# A minibinder against a Legionella short chain dehydrogenase

The target's only cysteine lies in a strand running through the binding site, among hydrophobic neighbours and flanked by helices that carry charged side chains. The target is a short chain dehydrogenase from Legionella, possibly just one domain of it, and the binder is an 89-residue minibinder.

Target sequence: MKSIAWITGAALGIGKEVALEMHRRGYQLILSDYNETALREVADATQADMIPFDVLDKHANKAAGEKILAKYGYVILCFLMQENMNRLT

Starting design: MPSPSSISEVVALLIDLAEEYPEPFRLKSLVRDVSRKDSPEVRERYRSKLADLPKKMSEFYARVAKKYDAAVSKIIEDLIENQIFELLQ

The two are predicted to dock like this:
């Protein structure tokens, strides 16, 4: 059974790089970002499932995480890769 | 000897850390903490599970600071601290 990883902020930047490396390591991926077009490109490249939503919304992150845990439950690593824009400027 | 881009190498180190010390990255731990965040007993239990993590984090930050410039090092430290901070709340 493949290990499952959920990566938020996966459409660009470091989150995208985490998704690509986890895929290379044989993980099954679930990817999230608000930019659905860019997210789809990464999901296609990694054969991942998509759950698009506003990853800067902590309540939405919690809700998405609860759905994923209820459905899959087993051996899920989670990388919260969203960035605070003020720290990048 | 050529090395991968600094971002690619940092991503590999982050995933190596998560595979060696998976508890801070488990979806069950993240979701449970958010659902029960106000219990002092729950907060202390997760702090106890992470007792070795401060030493491993210090070693990891030292390796990052030796290999990467300050901007990349800061981004990585912030991402890991955000992940751990969410577990300790």
């Amino acid at each position: 059974m493949k290990s499952i990883a959920w990566i938020t902020g996966a459409a660009l930047g470091i989150g995208k790089e985490v998704a690509l490396e986890m895929h290379r390591r044989g993980y099954q991926l679930i990817l999230s970002d608000y930019n659905e077009t860019a997210l789809r490109e990464v999901a296609d490249a990694t054969q991942a499932d998509m759950i698009p939503f506003d990853v800067l919304d902590k309540h939405a992150n919690k809700a998405a995480g609860e759905k994923i845990l209820a459905k899959y439950g087993y051996v899920i690593l989670c990388f919260l890769m969203q960035e605070n824009m003020n720290r990048l400027t | 000897m050529p090395s991968p881009s600094s971002i690619s190498e940092v991503v590999a180190l982050l995933i190596d850390l998560a595979e060696e010390y998976p508890e801070p990255f488990r979806l069950k731990s993240l979701v449970r903490d958010v659902s029960r965040k106000d219990s002092p007993e729950v907060r202390e239990r997760y702090r106890s599970k992470l007792a070795d993590l401060p030493k491993k984090m210090s070693e990891f930050y030292a390796r990052v600071a030796k290999k990467y410039d300050a901007a990349v090092s800061k981004i990585i430290e912030d991402l890991i601290e955000n992940q751990i901070f969410e577990l300790l709340q």

All structures and binding effects here are computed rather than measured, so they may be mistaken.

The binder meets the target through helix 1, the loop after it, and helix 3. Each design is compared with the parent sequence, meaning the best one so far. Mutations are always in the binder, and target residues are always marked as such.

## The flanks of the interface

What happens with Arg26→Lys + Val31→Thr in the loop, together with Leu79→Ile in helix 3?

Result: Predicted affinity is about the same, and the parent stays. Position 26 only grazes the target with either side chain. Thr31 gives up valine's contact with target Gly65 and Glu66, while Ile79 trades target Ile14 for target Met81 and Asn84. These conservative changes appear to be tolerated as a set.

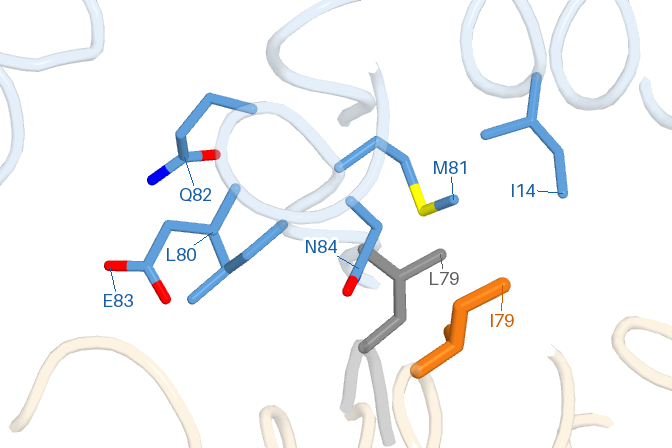
Leu79→Ile near target Ile14, Met81 and Asn84, with the old side chain gray, the new one orange and target residues blue. Throughout, dashed lines are the polar contacts of just the one model drawn; a bond that most other predictions lack is treated as absent in the text.

What does a charge reversal in helix 3, Glu86→Arg, do?

Result: Computed binding hardly moves, so the mutation is not kept. Glu86 forms a salt bridge with target Lys58 and rests against target Leu80. Arginine loses the bridge but still reaches the leucine, which suggests that this charge pair contributes little.

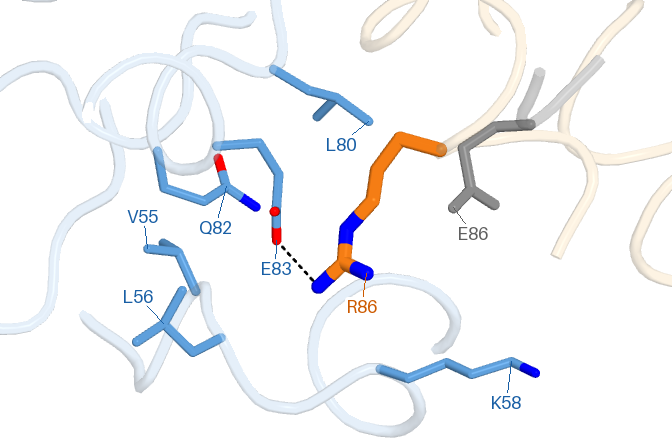
Glu86→Arg beside target Lys58 and Leu80.

How does helix 1 respond to Ile7→Arg + Ser8→Arg + Val11→Ala?

Result: The design is predicted to bind more tightly and becomes the parent sequence. Ile7 touched target Glu17, and Arg7 also reaches target Gly13 and Ile14. Arg8 lies against target Glu17, which serine only brushed. Ala11 keeps target Glu17 and Val18 but lets go of target Ile14 and Glu21, while binder Val10 and Ile15 gain hydrophobic contacts. A smaller residue may let the helix settle closer, and positive charge may suit the acidic surface, but their shares cannot be separated.

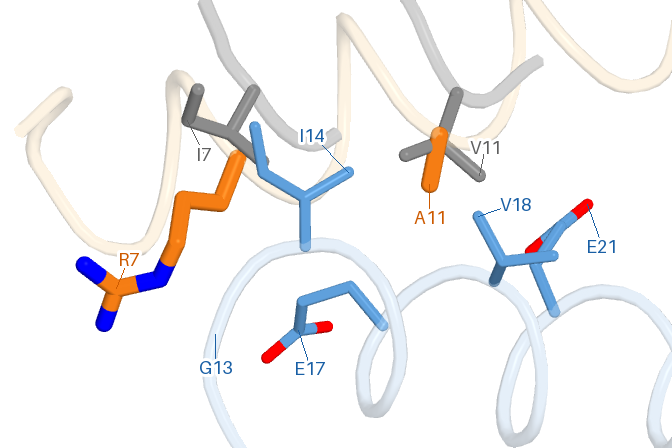
Val11→Ala and Ile7→Arg facing target Gly13, Ile14, Glu17, Val18 and Glu21.

What about Glu19→Arg + Ser29→Ala + Glu81→Asp, spread over helix 1, the loop and helix 3?

Result: Predicted affinity is essentially unchanged, and the parent stands. Arg19 loses glutamate's salt bridge to target Arg25 and its hydrogen bond to target Tyr27. Positions 29 and 81 have little or no contact before or after. Either those polar links matter little, or new loop contacts with target Glu66, Ile68 and Leu69 offset the loss.

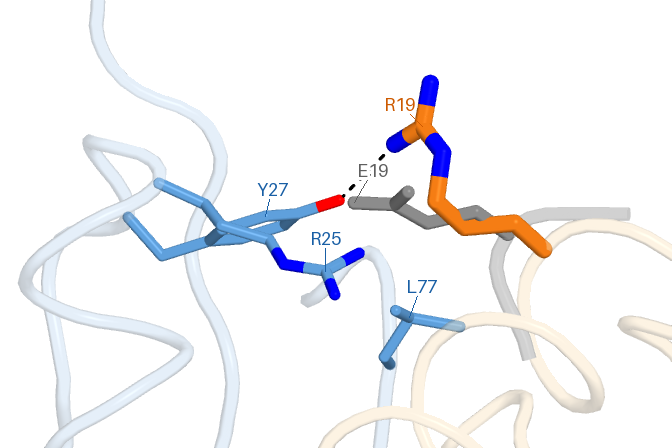
Glu19→Arg near target Arg25 and Tyr27.

## The target's Cys78 strand and its surroundings

What follows from Phe25→Met alone, in the loop?

Result: Computed binding goes down sharply, and the mutation is dropped. Phe25 makes a backbone-to-backbone hydrogen bond with target Cys78 and sets its ring against target Phe79. Methionine holds neither, and the binder moves to a different position. Although any residue has a backbone, the flat, rigid ring seems to keep this one lined up with the strand.

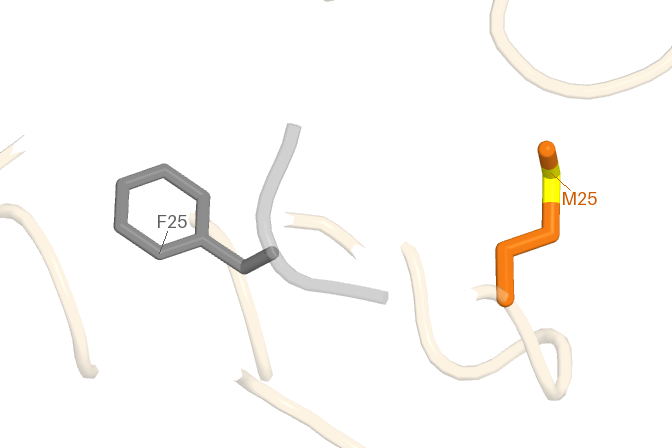
Phe25→Met, with the old binder laid onto the new pose and no target residue close enough to draw.

How does Pro22→Ala + Phe25→Ile in the loop, with Gln83→Asn in helix 3, compare?

Result: This is expected to be a weaker binder and is set aside. Position 22 stays marginal, and Ile25 loses the phenylalanine's contacts. Gln83 hydrogen-bonds to the backbone of target Cys78 and Leu80, whereas the shorter Asn83 just leans on target Met81 in a displaced complex. Either loss could account for the decline.

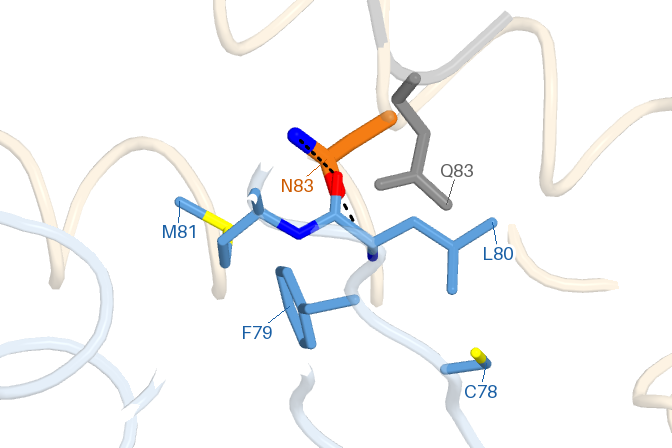
Gln83→Asn beside target Cys78, Phe79, Leu80 and Met81.

What is the effect of Ile15→Phe + Glu19→Asp in helix 1, with Glu86→Gln in helix 3?

Result: Predicted affinity decreases greatly, and the design is discarded. No reliable complex emerges, so the new contacts are unknown. In the parent, Ile15 nestles among target Val18, Glu21, Met22, Arg25 and Phe79, where a ring might not fit. Since positions 19 and 86 each tolerated arginine, Phe15 is the likeliest cause, though it is not isolated.

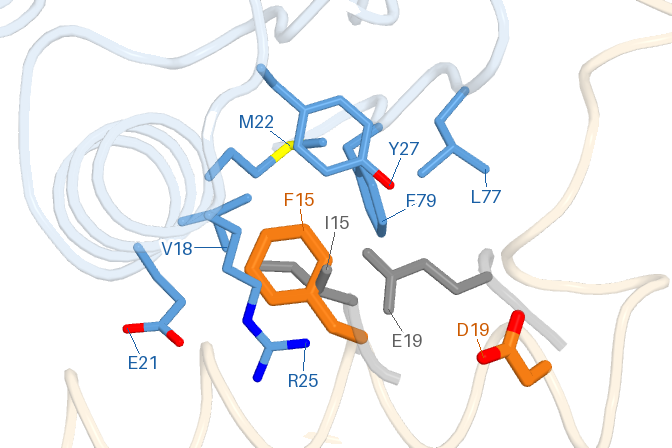
Ile15→Phe and Glu19→Asp with target Val18, Glu21, Met22, Arg25, Tyr27 and Phe79.

And Gln83→Arg by itself?

Result: The design is predicted to bind more weakly, so glutamine stays. Arginine retains the hydrogen bond to the backbone of target Cys78 and still touches target Leu80, but loses the bond to that leucine's backbone. The binder is repositioned, and its Ile15 leaves target Phe79. Glutamine's amide, which can both donate and accept hydrogen bonds, seems a better match for the strand than a long side chain that only donates.

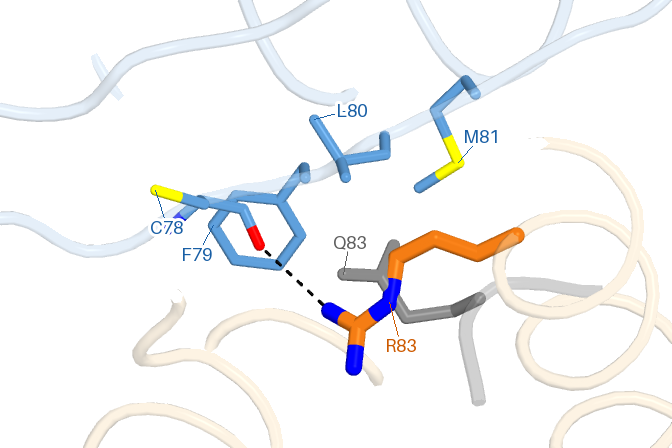
Gln83→Arg along target Cys78, Phe79, Leu80 and Met81.

## Helix 1 and its neighbours

What comes of Val10→Ile + Leu14→Ile in helix 1, plus Met57→Leu in helix 2?

Result: Computed binding goes up, and all three mutations enter the parent sequence. Ile10 meets target Ile14, as valine did. Binder Ile14 keeps leucine's contact with target Met81 and adds target Phe79. Position 57 is off the interface in both designs. A closer hydrophobic fit is a plausible reason, although an effect on the binder's own fold is also possible.

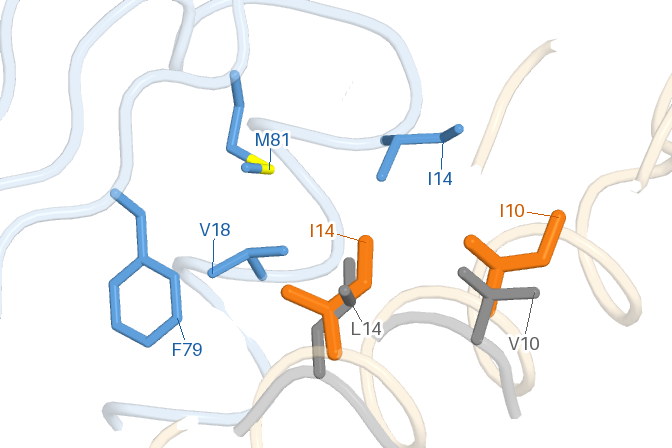
Leu14→Ile and Val10→Ile near target Ile14, Val18, Phe79 and Met81.

What does Arg7→Phe + Arg8→Asn + Ala11→Phe do at the start of helix 1?

Result: A much weaker binder is expected, and the parent is retained. The complex cannot be modelled with confidence. The mutations remove both positive charges near target Glu17 and put a ring where alanine fitted against target Glu17 and Val18. Crowding and poorer charge matching may both contribute.

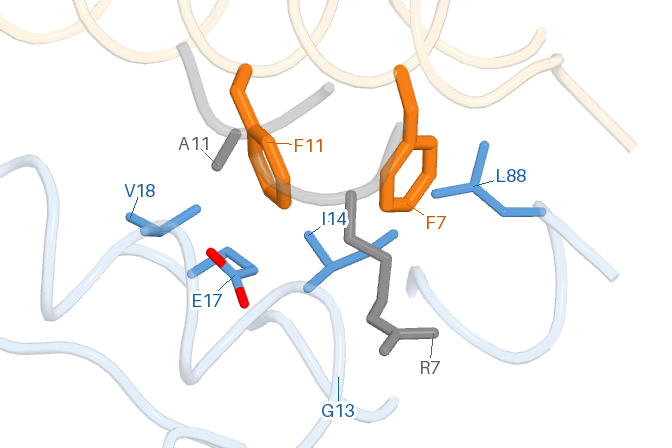
Ala11→Phe and Arg7→Phe near target Gly13, Ile14, Glu17 and Val18.

Where does Arg7→Tyr + Ala11→Trp, with Asn82→Gln in helix 3, lead?

Result: Predicted affinity decreases, and nothing is carried forward. Tyr7 loses arginine's hold on target Gly13 and Ile14, and Gln82 loses an already faint contact. Trp11 reaches target Ile14, Val18, Phe79 and Met81, but the binder moves and its Ile10 and Ile14 lose their partners. The large ring appears to displace its neighbours' packing instead of adding to it.

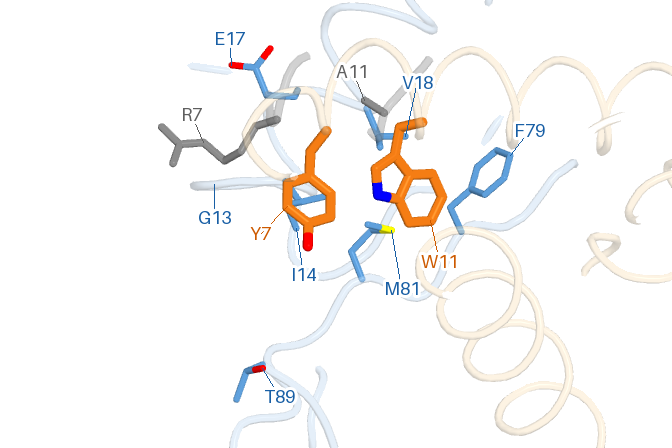
Ala11→Trp and Arg7→Tyr with target Gly13, Ile14, Glu17, Val18, Phe79 and Met81.

How does the binder fare with Glu19→Gln + Phe25→Glu + Ile75→Phe?

Result: Computed binding goes down, so the parent remains. Gln19 still hydrogen-bonds to target Arg25 and Tyr27, and Phe75, in helix 3, finds target Leu88. Glu25, however, loses target Cys78 and Phe79, and in the altered arrangement binder Leu27 leaves target Trp6 and Cys78. This resembles the earlier replacements of Phe25, making its loss the probable cause.

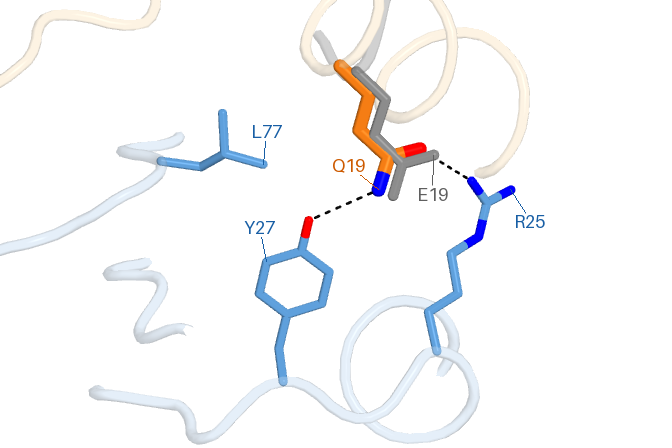
Glu19→Gln beside target Arg25 and Tyr27.

What does Ala11→Ile do on its own?

Result: The design is predicted to bind more weakly, and alanine is kept. Isoleucine touches the same target residues, Glu17 and Val18, but the binder sits differently. Its Arg7 gains a salt bridge to target Glu17 while leaving target Gly13 and Ile14, and its Ile10 also leaves target Ile14. Extra bulk seems to prop the helix away, which fits the results with phenylalanine and tryptophan here.

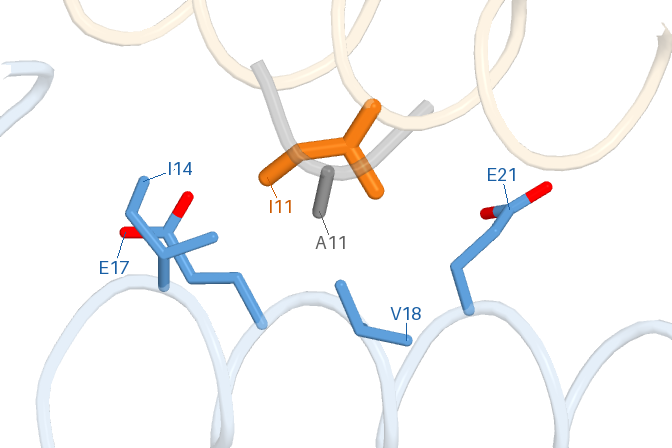
Ala11→Ile facing target Ile14, Glu17, Val18 and Glu21.

What happens with Ile15→Asp, one turn further along?

Result: Predicted affinity decreases steeply, and the mutation is rejected. There is no dependable model of the complex. Aspartate might seem suited to target Arg25, but isoleucine also covers target Val18, Met22 and Phe79 and touches target Glu21. Burying a negative charge among nonpolar groups, next to another acid, is probably costly.

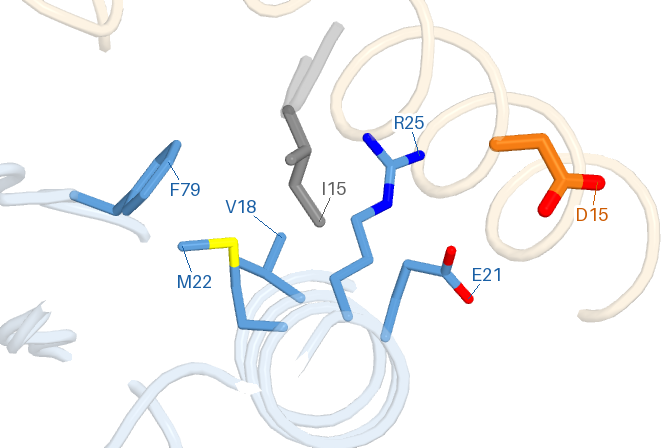
Ile15→Asp laid onto the earlier design's pose, among target Val18, Glu21, Met22, Arg25 and Phe79.

What of Arg8→Leu + Ala18→Lys in helix 1, with Leu79→Phe in helix 3?

Result: This is expected to be a far weaker binder and is not adopted. Its placement on the target is too uncertain to read. In the parent, Arg8 meets target Glu17, Ala18 fits against target Leu77 and Phe79, and Leu79 touches target Ile14, Met81 and Glu83. A long, charged lysine or a bulky ring could disrupt these snug sites, but no single mutation can be blamed.

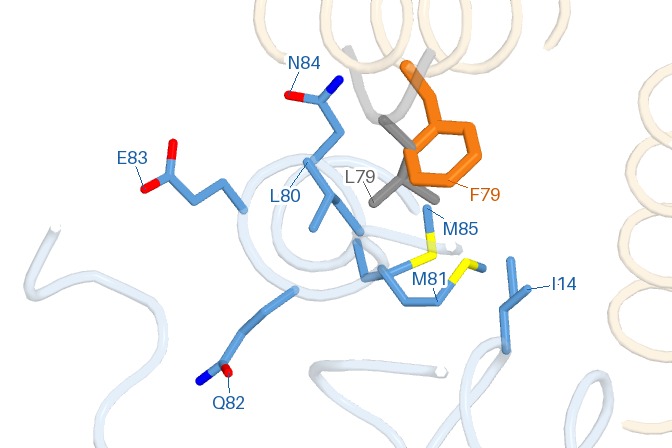
Leu79→Phe near target Ile14, Met81 and Glu83.

## Helix 3 and the loop

What does Leu87→Met do near the end of helix 3?

Result: Predicted affinity increases, and this design becomes the parent sequence. Leucine has no lasting contact with the target, whereas methionine lies against target Cys78 and Leu80. Its longer, flexible side chain apparently reaches a hydrophobic patch that the branched one misses.

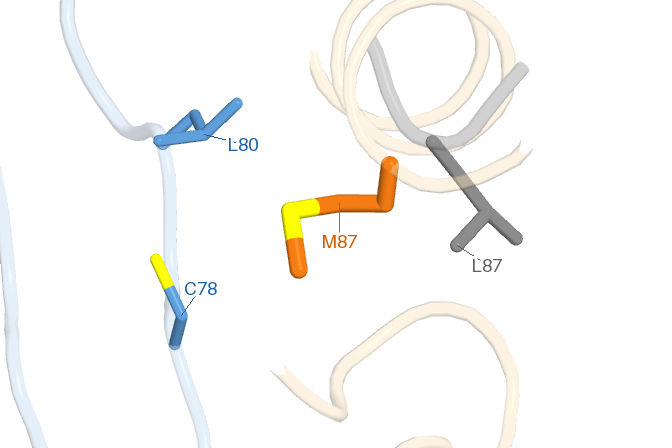
Leu87→Met beside target Cys78 and Leu80.

How does the loop respond to Leu27→Pro?

Result: Computed binding stays about level, and the parent keeps leucine. Leu27 touches target Trp6, Gly65, Ile68, Ile76 and Cys78. Proline keeps target Cys78 and adds target Val75, while binder Leu30 takes over target Gly65. The contacts do not fully explain so mild an outcome, though proline's rigidity may compensate by steadying the loop.

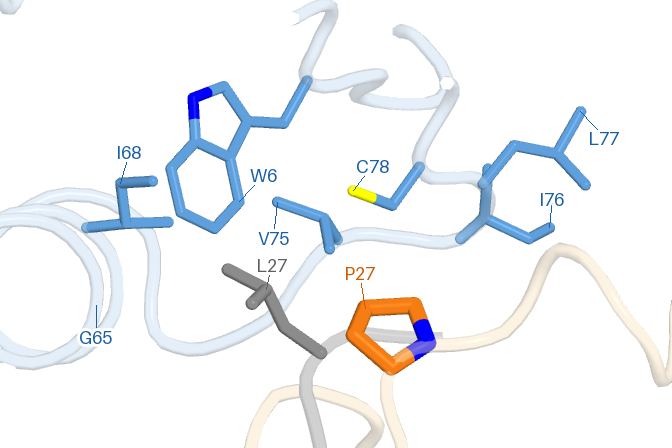
Leu27→Pro among target Trp6, Gly65, Ile68, Val75, Ile76 and Cys78.

What follows from Phe25→Gly + Ile75→Met + Glu86→Val?

Result: The design is predicted to bind far more weakly and is left behind. Gly25 loses target Cys78 and Phe79, and Met75 makes no stable contact. Val86 exchanges target Lys58 and Leu80 for target Leu77 as the binder slides, and binder Gln83 loses its bond to target Cys78. The missing ring is again the likeliest explanation, perhaps aggravated by glycine's flexibility.

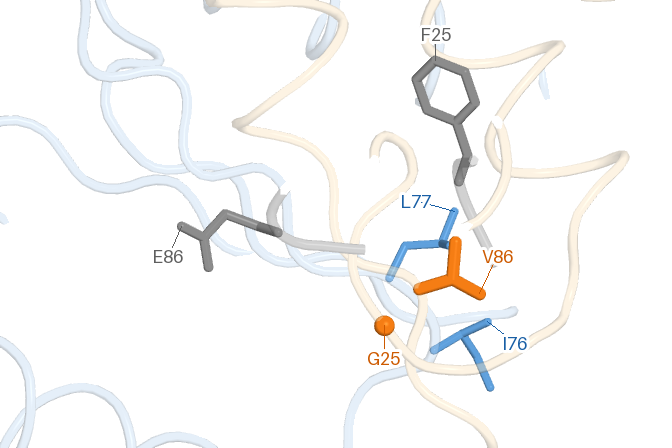
Glu86→Val and Phe25→Gly near target Ile76 and Leu77, with the old binder laid onto the new pose.

What about Leu13→Phe in helix 1, with Glu77→Tyr + Gln83→Ile in helix 3?

Result: Computed binding goes down a long way, and the parent is unchanged. Positions 13 and 77 are off the interface before and after. Isoleucine's side chain cannot make glutamine's hydrogen bonds to target Cys78 and Leu80, and binder Ile14, Ile15 and Met87 each lose contact with part of the target. Losing Gln83 probably matters most, although the new rings could also disturb the fold.

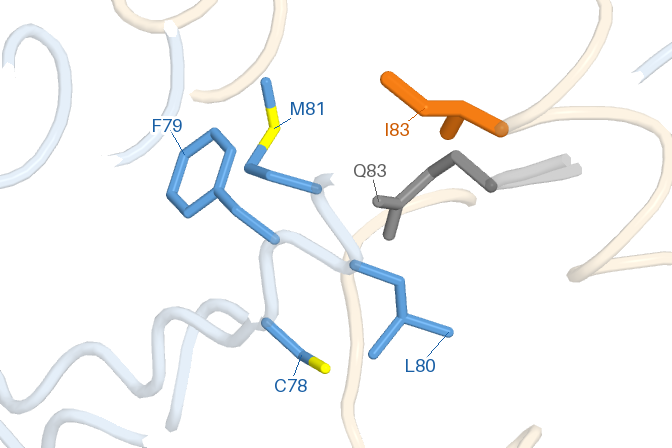
Gln83→Ile beside target Cys78, Phe79, Leu80 and Met81.

## The whole interface

The best design carries Ile7→Arg + Ser8→Arg + Val10→Ile + Val11→Ala + Leu14→Ile + Met57→Leu + Leu87→Met. It is predicted to bind far more tightly than the starting design, and its interface is modelled with confidence.

Final design: MPSPSSRREIAALIIDLAEEYPEPFRLKSLVRDVSRKDSPEVRERYRSKLADLPKKLSEFYARVAKKYDAAVSKIIEDLIENQIFEMLQ

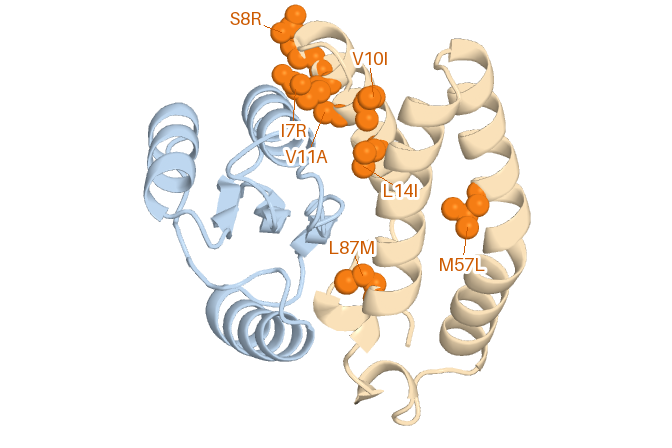
The final complex, with the target pale blue, the binder pale orange and side chains that differ from the start as orange spheres.

What does this target want from a binder? Along the target's strand from Cys78 to Leu80, the predictions favor an aromatic ring at binder position 25, glutamine at 83 to hydrogen-bond with the backbone, and methionine at 87 to cover the hydrophobic side chains.

In binder helix 1, they favor a small residue at 11 and a branched hydrophobic one at 15. Isoleucines at 10 and 14 and arginines at 7 and 8 also belong to the preferred pattern, though they were only introduced in combinations. The salt bridges from binder positions 19 and 86 appear more dispensable, and position 27 accepts leucine or proline.

The predictions argue against bulk at binder position 11, a buried acid at 15, and giving up Phe25 or Gln83. With less certainty, they also discourage a ring at 15 and large side chains at 18 and 79.